Binder designs against an acyltransferase

Target acyltransferase sequence: MRSLNQLIRVQRVLVAIKRAYYTRFWGMDIHPTCVFSLSARFDKTHPKGVHVGAETYIAFDVAILAHDMTRVLQCHTRIGNRCFIGARSIILPGVEIGDGCVIGSGSVVTKSIPAGSIAAGNPATVLRSNIEVGPFGRFTALVDETLRRERDATLQDRTEA

Starting minibinder sequence: SELQAEKIIAFMAFEQFQFAAVRGMLSLGQFDRRFRVLERQAEDLIRRFEEAGQRRATRELRRELRALRRFYRDHRAWMLAQ

Folding the sequences together gives this model.
Amino acid sequence: MRSLNQLIRVQRVLVAIKRAYYTRFWGMDIHPTCVFSLSARFDKTHPKGVHVGAETYIAFDVAILAHDMTRVLQCHTRIGNRCFIGARSIILPGVEIGDGCVIGSGSVVTKSIPAGSIAAGNPATVLRSNIEVGPFGRFTALVDETLRRERDATLQDRTEA
Amino acid sequence: SELQAEKIIAFMAFEQFQFAAVRGMLSLGQFDRRFRVLERQAEDLIRRFEEAGQRRATRELRRELRALRRFYRDHRAWMLAQ
């Protein structure tokens, strides 16, 4: 593969094949528009508990768990629409990540995350709320808000002098 | 701290930009425009961390911005060669 367009086509085909494998053979609830790394791991012990929404990206080596081995319980783990799940993150059984969330790489999400949140860490904590993101969790309004906050802080410092 | 949270979020935005670019989700214009926004925001954060005397965070931001600039240059050249 030597062109970007050819790489995109091959990757799309491989993801589509693997999505069909997860949804048809394992019975996972993964939206057709979800994009995930081929190295992402979805819980095959309780696959009916795996739910991933539209226009969500699952990065490499993410693990989505849906069973509690200690209690032998069936859990439902949900990732909403327009989310970005950063690489090497672990989503614990029974966690619900709301729509439009961005989870930083290497996070361990132990508790549900409200819609429109940015969270990171182990355990993950919410860093921002009520953010607006595009498909696959892309920051547009957050970038604009960062610039706005900087301008406002600068104006406050001048008026306090 | 709020400044530390802004740094973490900037790095997430870098990751999302690189993902979108590699996946062919950005036109050349969108790619250039997004990079300029991220670069300007990172430079502002570097200045603010310097003013706060936080040398480790400043070095980290400079390192990540250099990496982002290298990615932008290399990927843009690849896009133009297609």
């Amino acid at each position: 593969m030597r062109s970007l367009n050819q790489l995109i086509r091959v990757q799309r085909v491989l993801v589509a094949i693997k999505r069909a494998y997860y949804t048809r053979f394992w019975g996972m609830d993964i939206h057709p528009t979800c994009v995930f790394s081929l190295s992402a791991r979805f819980d095959k012990t309780h696959p009916k508990g795996v739910h991933v929404g539209a226009e969500t990206y699952i990065a490499f080596d993410v693990a989505i768990l849906a069973h509690d081995m200690t209690r032998v319980l069936q859990c439902h783990t949900r990732i909403g629409n327009r989310c970005f799940i950063g690489a090497r993150s672990i989503i614990l059984p029974g966690v619900e990540i709301g729509d439009g969330c961005v989870i930083g790489s290497g996070s361990v999400v132990t508790k549900s995350i409200p819609a429109g949140s940015i969270a990171a860490g182990n355990p993950a904590t919410v860093l921002r709320s009520n953010i607006e993101v595009g498909p696959f969790g892309r920051f547009t309004a957050l970038v604009d808000e960062t610039l706005r906050r900087e301008r406002d802080a600068t104006l406050q410092d001048r008026t306090e002098a | 701290s709020e400044l530390q949270a802004e740094k973490i979020i900037a790095f997430m935005a870098f990751e999302q930009f690189q993902f979108a670019a590699v996946r062919g989700m950005l036109s050349l214009g969108q790619f250039d425009r997004r990079f300029r926004v991220l670069e300007r925001q990172a430079e502002d954060l570097i200045r603010r961390f310097e003013e706060a005397g936080q040398r480790r965070a400043t070095r980290e931001l400079r390192r990540e911005l250099r990496a982002l600039r290298r990615f932008y240059r290399d990927h843009r050249a690849w896009m133009l060669a297609q």

Every structure and every change in binding described here is a computed prediction, not a measurement.

1. Problem: Would the binder's I9E variant bind the target less well than the starting design? Solution: Yes, it is predicted to bind far less well. Ile9, in the binder's first helix, rests against the target's Ile118, Arg128 and Phe139, whereas the glutamate design cannot be placed reliably. Burying a charge in this largely greasy patch is probably costly, and Ile9 stays.

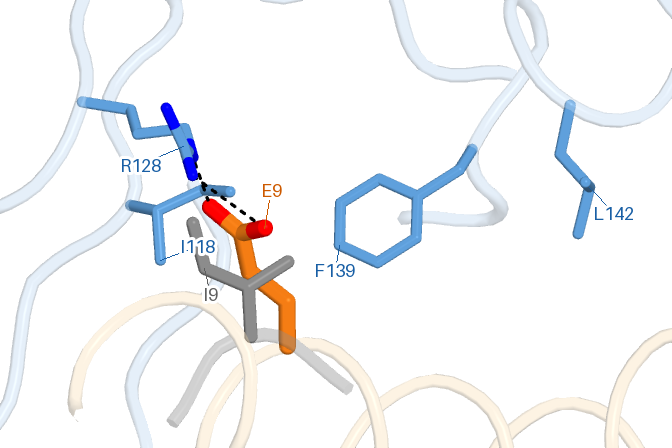
The I9E edit, with the old side chain in gray, the new one in orange, and target residues Ile118, Arg128, Phe139 and Leu142 in blue. Only one of the repeated predictions is pictured each time, with dashes for its possible hydrogen bonds; only those that persist from model to model count as bonds in the text.

2. Problem: Does R23Q favour binding or disfavour it? Solution: It is predicted to favour it. In the binder's first helix, Arg23 lies against target Val35, while Gln23 instead hydrogen-bonds through its backbone to target Arg12. Binder Phe19 takes over the contact with target Val35. A neutral side chain may make it easier to approach the target's arginine. R23Q is carried forward.

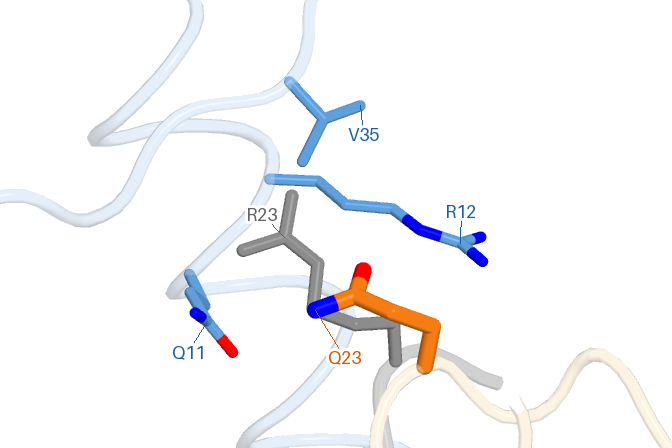
R23Q beside target Gln11, Arg12 and Val35.

3. Problem: Does R33L strengthen how the binder holds onto the target? Solution: No, predicted binding stays roughly level with the best design so far. Arg33, in the binder's second helix, has no lasting target contact, while leucine meets target Leu147. Binder Val37 also reaches target Thr146, and binder Arg40 forms a salt bridge with target Glu150. These additions bring no evident benefit, and the edit is dropped.

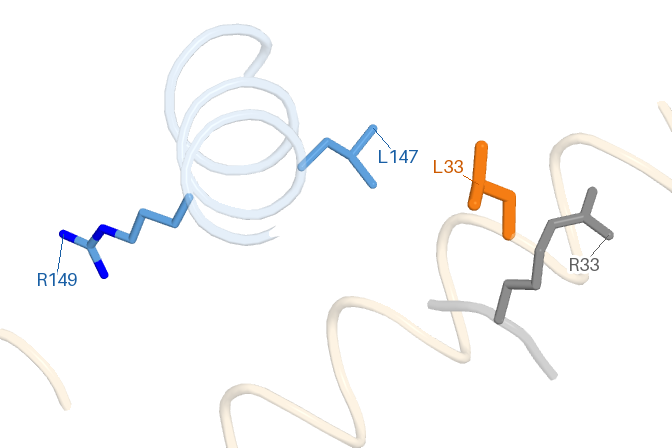
R33L with target Leu147 and Arg149.

4. Problem: Would the I9R variant bind less well than the best design so far? Solution: Yes, far less well, according to the prediction. Binder Ile9's packing against target Ile118, Arg128 and Phe139 gives way to an uncertain placement of the binder. Arginine probably suits the nonpolar surface poorly and may also repel target Arg128. Ile9 is retained.

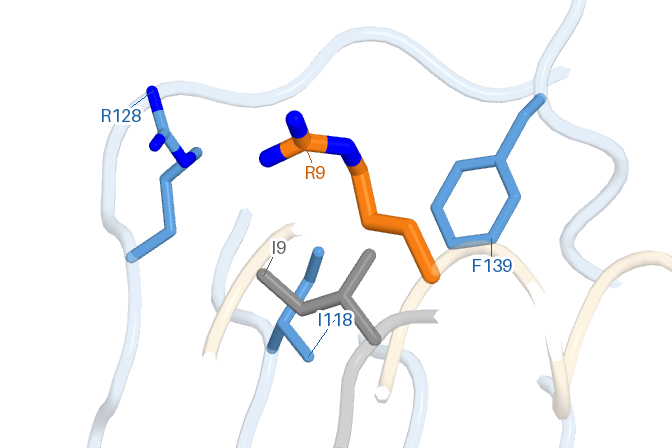
I9R among target Ile118, Arg128 and Phe139.

5. Problem: Does Q30T favour binding or disfavour it? Solution: Neither, the prediction suggests. At this position in the binder's second helix, neither glutamine nor threonine keeps hold of the target. Binder Arg48 comes near the similarly charged target Arg151, without apparent cost. The edit is not kept.

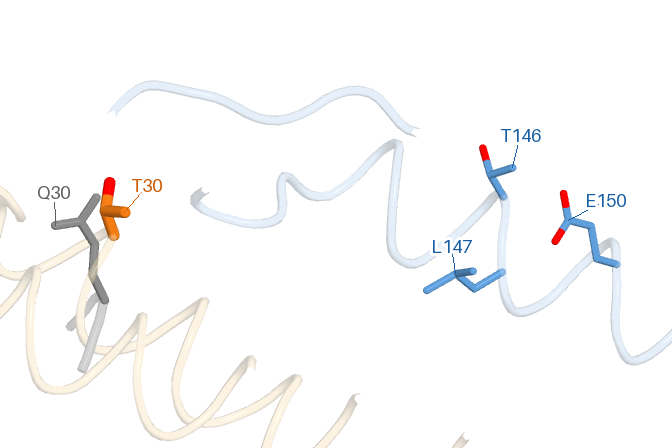
Q30T with target Thr146, Leu147 and Glu150.

6. Problem: Does Q30E strengthen the binder's hold? Solution: No, computed binding stays about where it was. Like binder Gln30, the glutamate finds no regular partner on the target, which may explain the position's tolerance. A salt bridge appears between binder Arg34 and target Asp144, but brings no clear gain. Gln30 stays.

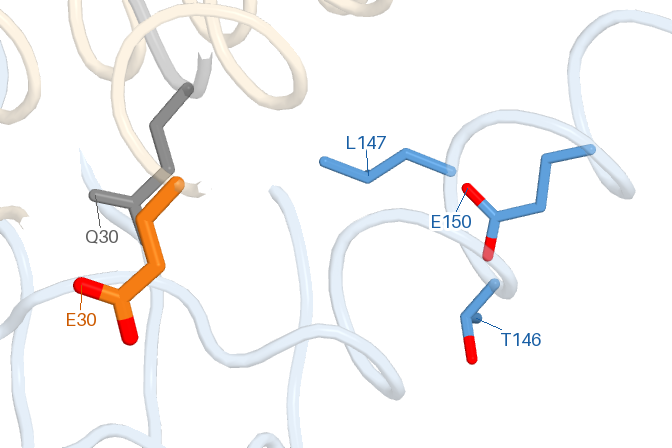
Q30E alongside target Thr146, Leu147 and Glu150.

7. Problem: Would the I9K variant bind less well than the best design so far? Solution: Yes, it is expected to bind much more weakly. With lysine replacing the binder isoleucine that covers target Ile118, Arg128 and Phe139, no dependable complex emerges. Despite its long hydrocarbon stem, lysine carries a charge, which seems unwelcome here whatever its sign. The edit is dropped.

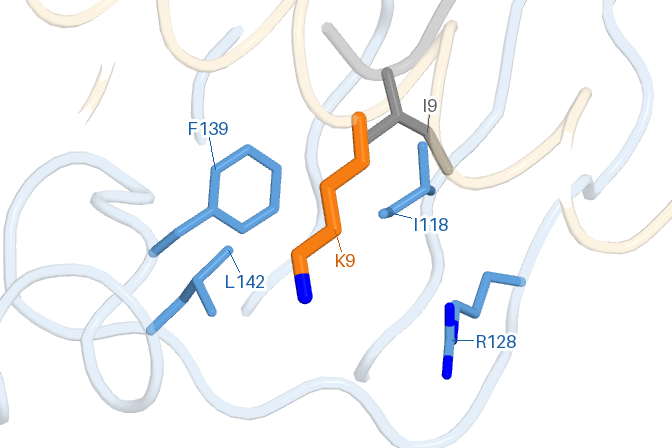
I9K beside target Ile118, Arg128, Phe139 and Leu142.

8. Problem: Does Q23V favour binding or disfavour it? Solution: It is predicted to disfavour it. Binder Gln23's backbone hydrogen bond to target Arg12 dwindles to a glancing contact with valine. Elsewhere, binder Ile9 trades target Ile118 for Leu147, binder Glu6 meets target Arg151, and binder Arg34 leaves target Arg138 to pair with target Asp144. Valine branches close to the backbone and may unsettle this end of the helix. Gln23 stays.

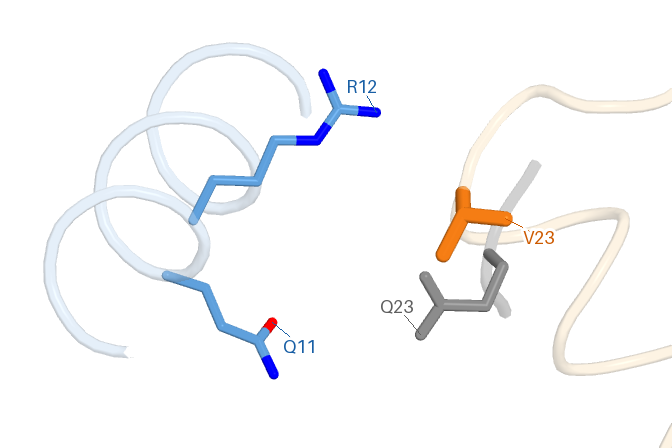
Q23V with target Gln11 and Arg12.

9. Problem: Does R34I strengthen the binder's grip on the target? Solution: No, predicted binding gets far weaker. Arg34, in the binder's second helix, sits near the likewise positive target Arg138. Isoleucine instead lies against target Val143, and the binder shifts position. That rearrangement may cost more than removing an apparent repulsion saves. Arg34 is retained.

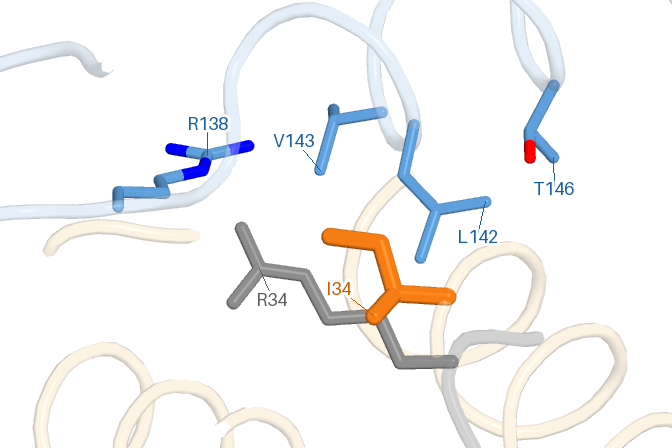
R34I among target Arg138, Leu142, Val143 and Thr146.

10. Problem: Would the E6R variant bind less well than the best design so far? Solution: No, it is predicted to bind about as well. At this position in the binder's first helix, both glutamate and arginine only graze target Arg128, probably too lightly for the charge reversal to matter. Glu6 stays.

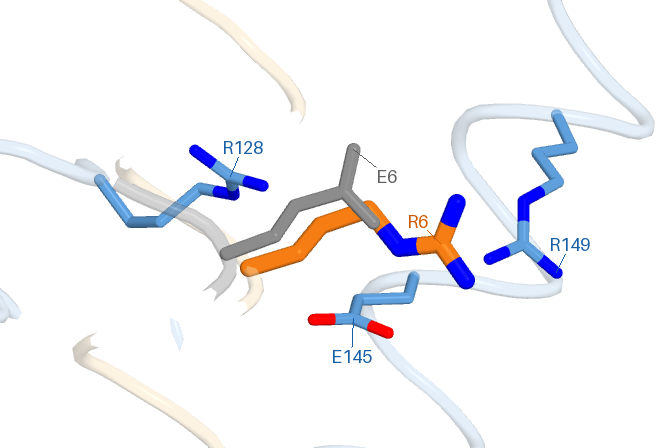
E6R with target Arg128, Glu145 and Arg149.

11. Problem: Does M12Y favour binding or disfavour it? Solution: It strongly disfavours it in the prediction. Met12, in the binder's first helix, nestles against target Val102, Gly104, Ile118 and Phe139, while the tyrosine design finds no convincing fit. A rigid ring tipped with a hydroxyl is probably too bulky or too polar for this space. The edit is dropped.

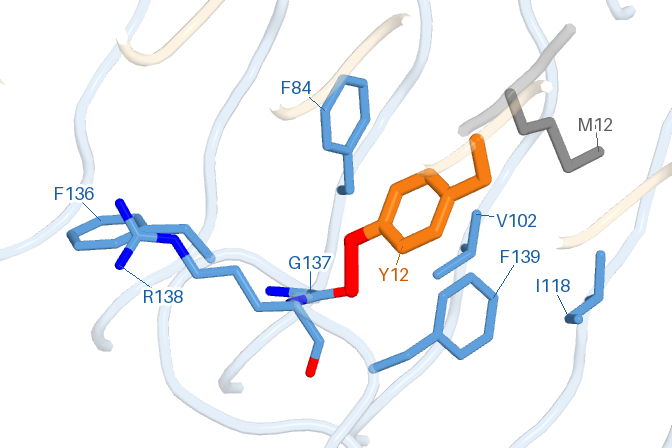
M12Y among target residues including Phe84, Val102, Ile118 and Phe139.

12. Problem: Does I9E strengthen the binder's hold now that R23Q is present? Solution: No, predicted binding is again far weaker. This time binder Glu9 keeps isoleucine's contacts with target Ile118, Arg128 and Phe139, adding a salt bridge to that arginine. Binder Gln82 reaches target Ser3, while binder Ala13 loses target Phe139. The salt bridge probably cannot repay the cost of stripping water from glutamate. Ile9 stays.

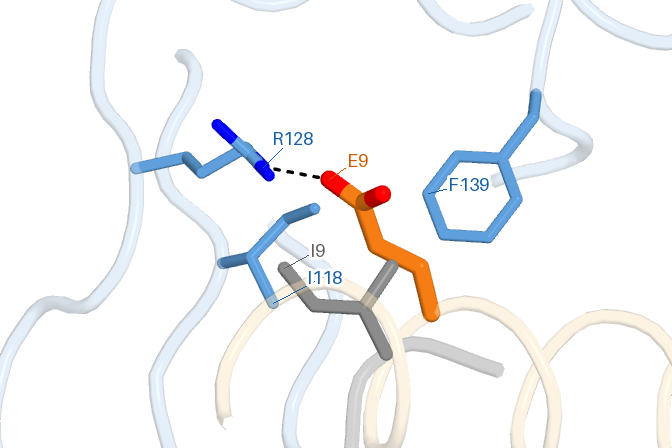
I9E beside target Ile118, Arg128 and Phe139.

13. Problem: Would the M12I variant bind less well than the best design so far? Solution: No, it is predicted to bind better. Binder Ile12 keeps methionine's contacts with target Val102, Gly104 and Phe139 but gives up target Ile118. Binder Glu15 gains a hydrogen bond to the backbone of target Ala87, and binder Phe19 leaves target Val35. A compact, less flexible hydrophobic side chain may seat the helix better. M12I is carried forward with R23Q.

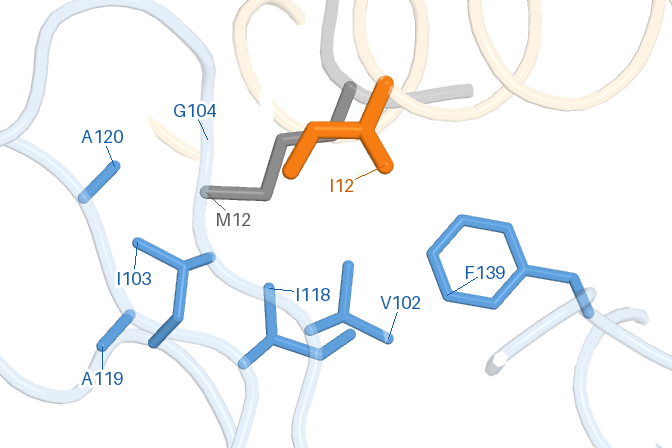
M12I among target residues including Val102, Gly104, Ile118 and Phe139.

14. Problem: Does A13E favour binding or disfavour it? Solution: Neither, it seems from the prediction. Like Ala13 in the binder's first helix, glutamate rests on target Phe139, although binder Ile9 loses its contact with that ring. The flexible side chain may leave its charge in water. The edit is not kept.

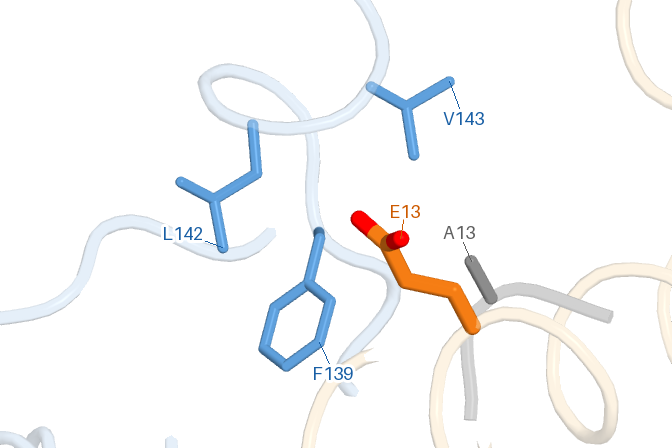
A13E with target Phe139, Leu142 and Val143.

15. Problem: Does W78L strengthen how the binder holds onto the target? Solution: Yes, it strengthens predicted binding. Trp78, in the binder's third helix, lies against target Leu4 and Asn5, whereas leucine only brushes Leu4. Binder His75 now meets target Leu4, and binder Phe19 reaches target Arg138. Removing the large ring may let the rest of the interface settle. W78L joins the best design so far.

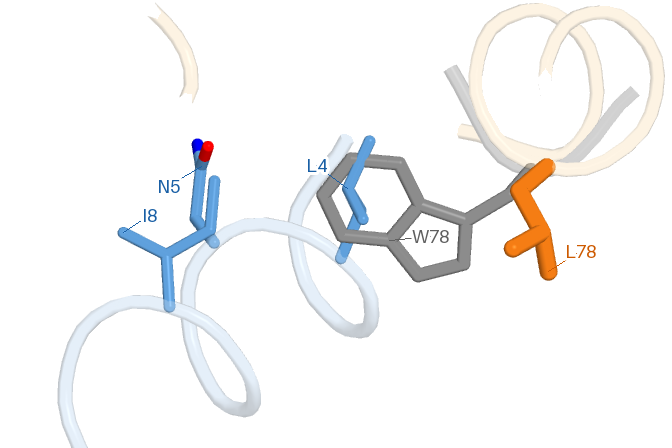
W78L beside target Leu4, Asn5 and Ile8.

16. Problem: Would the Q16L variant bind less well than the best design so far? Solution: Yes, its computed binding is far weaker. Gln16, in the binder's first helix, touches target Phe84, Arg138 and Phe139 and hydrogen-bonds to the target backbone at Gly137 and Phe139. Leucine fits against target Phe84, Gly137 and Phe139 but cannot make those bonds, a likely reason for the drop. Binder Glu15 also loses target Gly86 and Ala87, and binder Phe19 loses target Arg138. Gln16 stays.

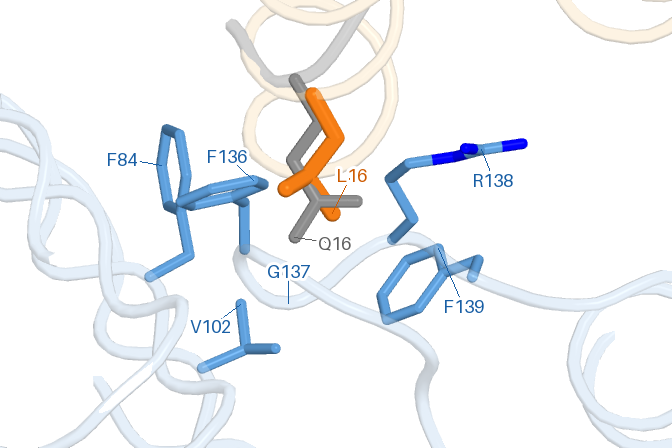
Q16L among target residues including Phe84, Gly137, Arg138 and Phe139.

17. Problem: Does A13W favour binding or disfavour it? Solution: It is predicted to disfavour it. Tryptophan keeps binder Ala13's contact with target Phe139 and adds target Leu142. However, binder Ile9 loses target Phe139, and binder Asp44 and Arg48 part from target Arg151, breaking Asp44's salt bridge. The bulky ring may prop the surfaces apart. The edit is dropped.

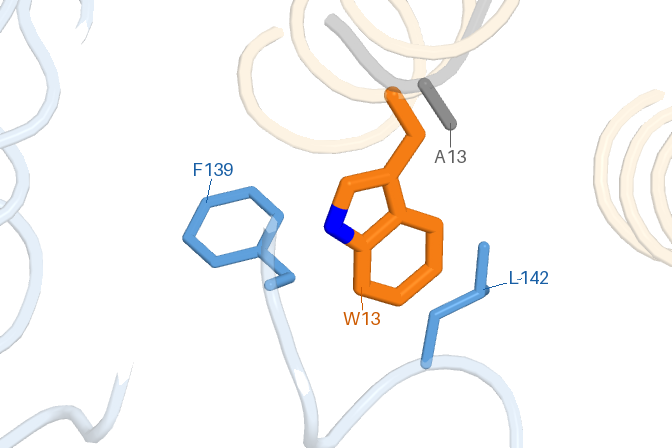
A13W with target Phe139 and Leu142.

18. Problem: Does Q16I strengthen the binder's hold? Solution: No, predicted binding gets much weaker. Where binder Gln16 sits against target Phe84, Arg138 and Phe139, isoleucine yields no trustworthy bound arrangement. Like leucine, its side chain cannot hydrogen-bond to the backbone of target Gly137 and Phe139, which suggests that packing alone is insufficient here. Gln16 is retained.

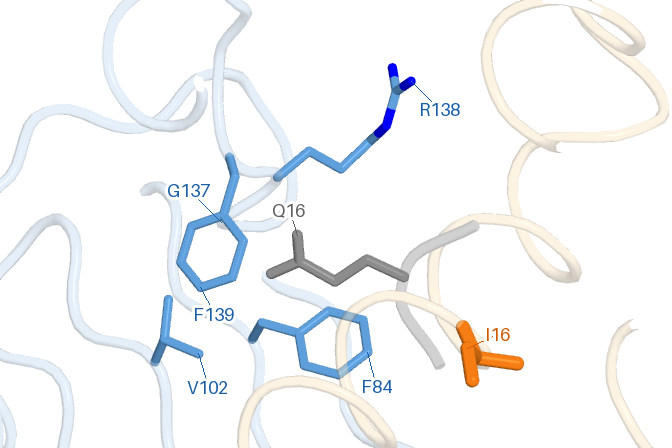
The Q16I variant laid onto the earlier design's pose, with target Phe84, Val102, Gly137, Arg138 and Phe139.

The best design overall is R23Q+M12I+W78L. It is predicted to bind far better than the starting design, and its interface is modelled with confidence.

Final sequence: SELQAEKIIAFIAFEQFQFAAVQGMLSLGQFDRRFRVLERQAEDLIRRFEEAGQRRATRELRRELRALRRFYRDHRALMLAQ

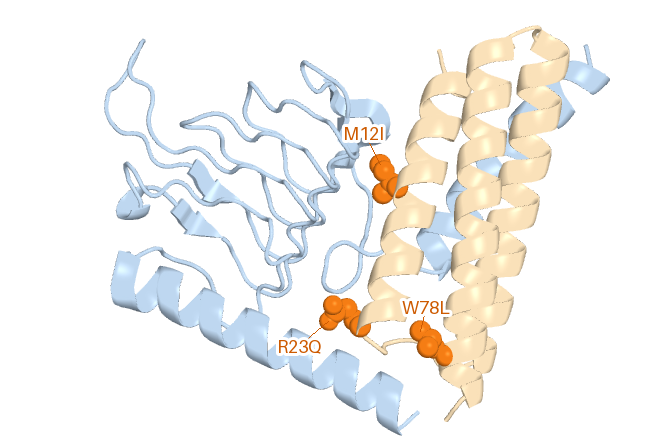
The whole final complex, with the target in pale blue, the binder in pale orange and the side chains of R23Q+M12I+W78L as orange spheres.

The predictions favour an interface carried by the binder's first helix. It does best with hydrophobic isoleucines at positions 9 and 12, covering the target patch around Val102, Ile118 and Phe139, and glutamine at 16 to hydrogen-bond with the target backbone. Neutral, polar glutamine is also preferred to arginine or valine at 23. Binder Glu15 bonds to target Ala87 and Ser105, and binder Phe19 rests on target Tyr57, Phe84 and Phe136, though neither position is tested by an edit.

Elsewhere on the binder, the predictions favour leucine over tryptophan at 78 and keeping Arg34, which pairs with target Asp144 in the final design. The edits tried at 6, 30 and 33 matter little. They argue against a charge at 9, large aromatic rings at 12 or 13, and nonpolar replacements at 16 or 34, even when the new side chain makes contacts of its own.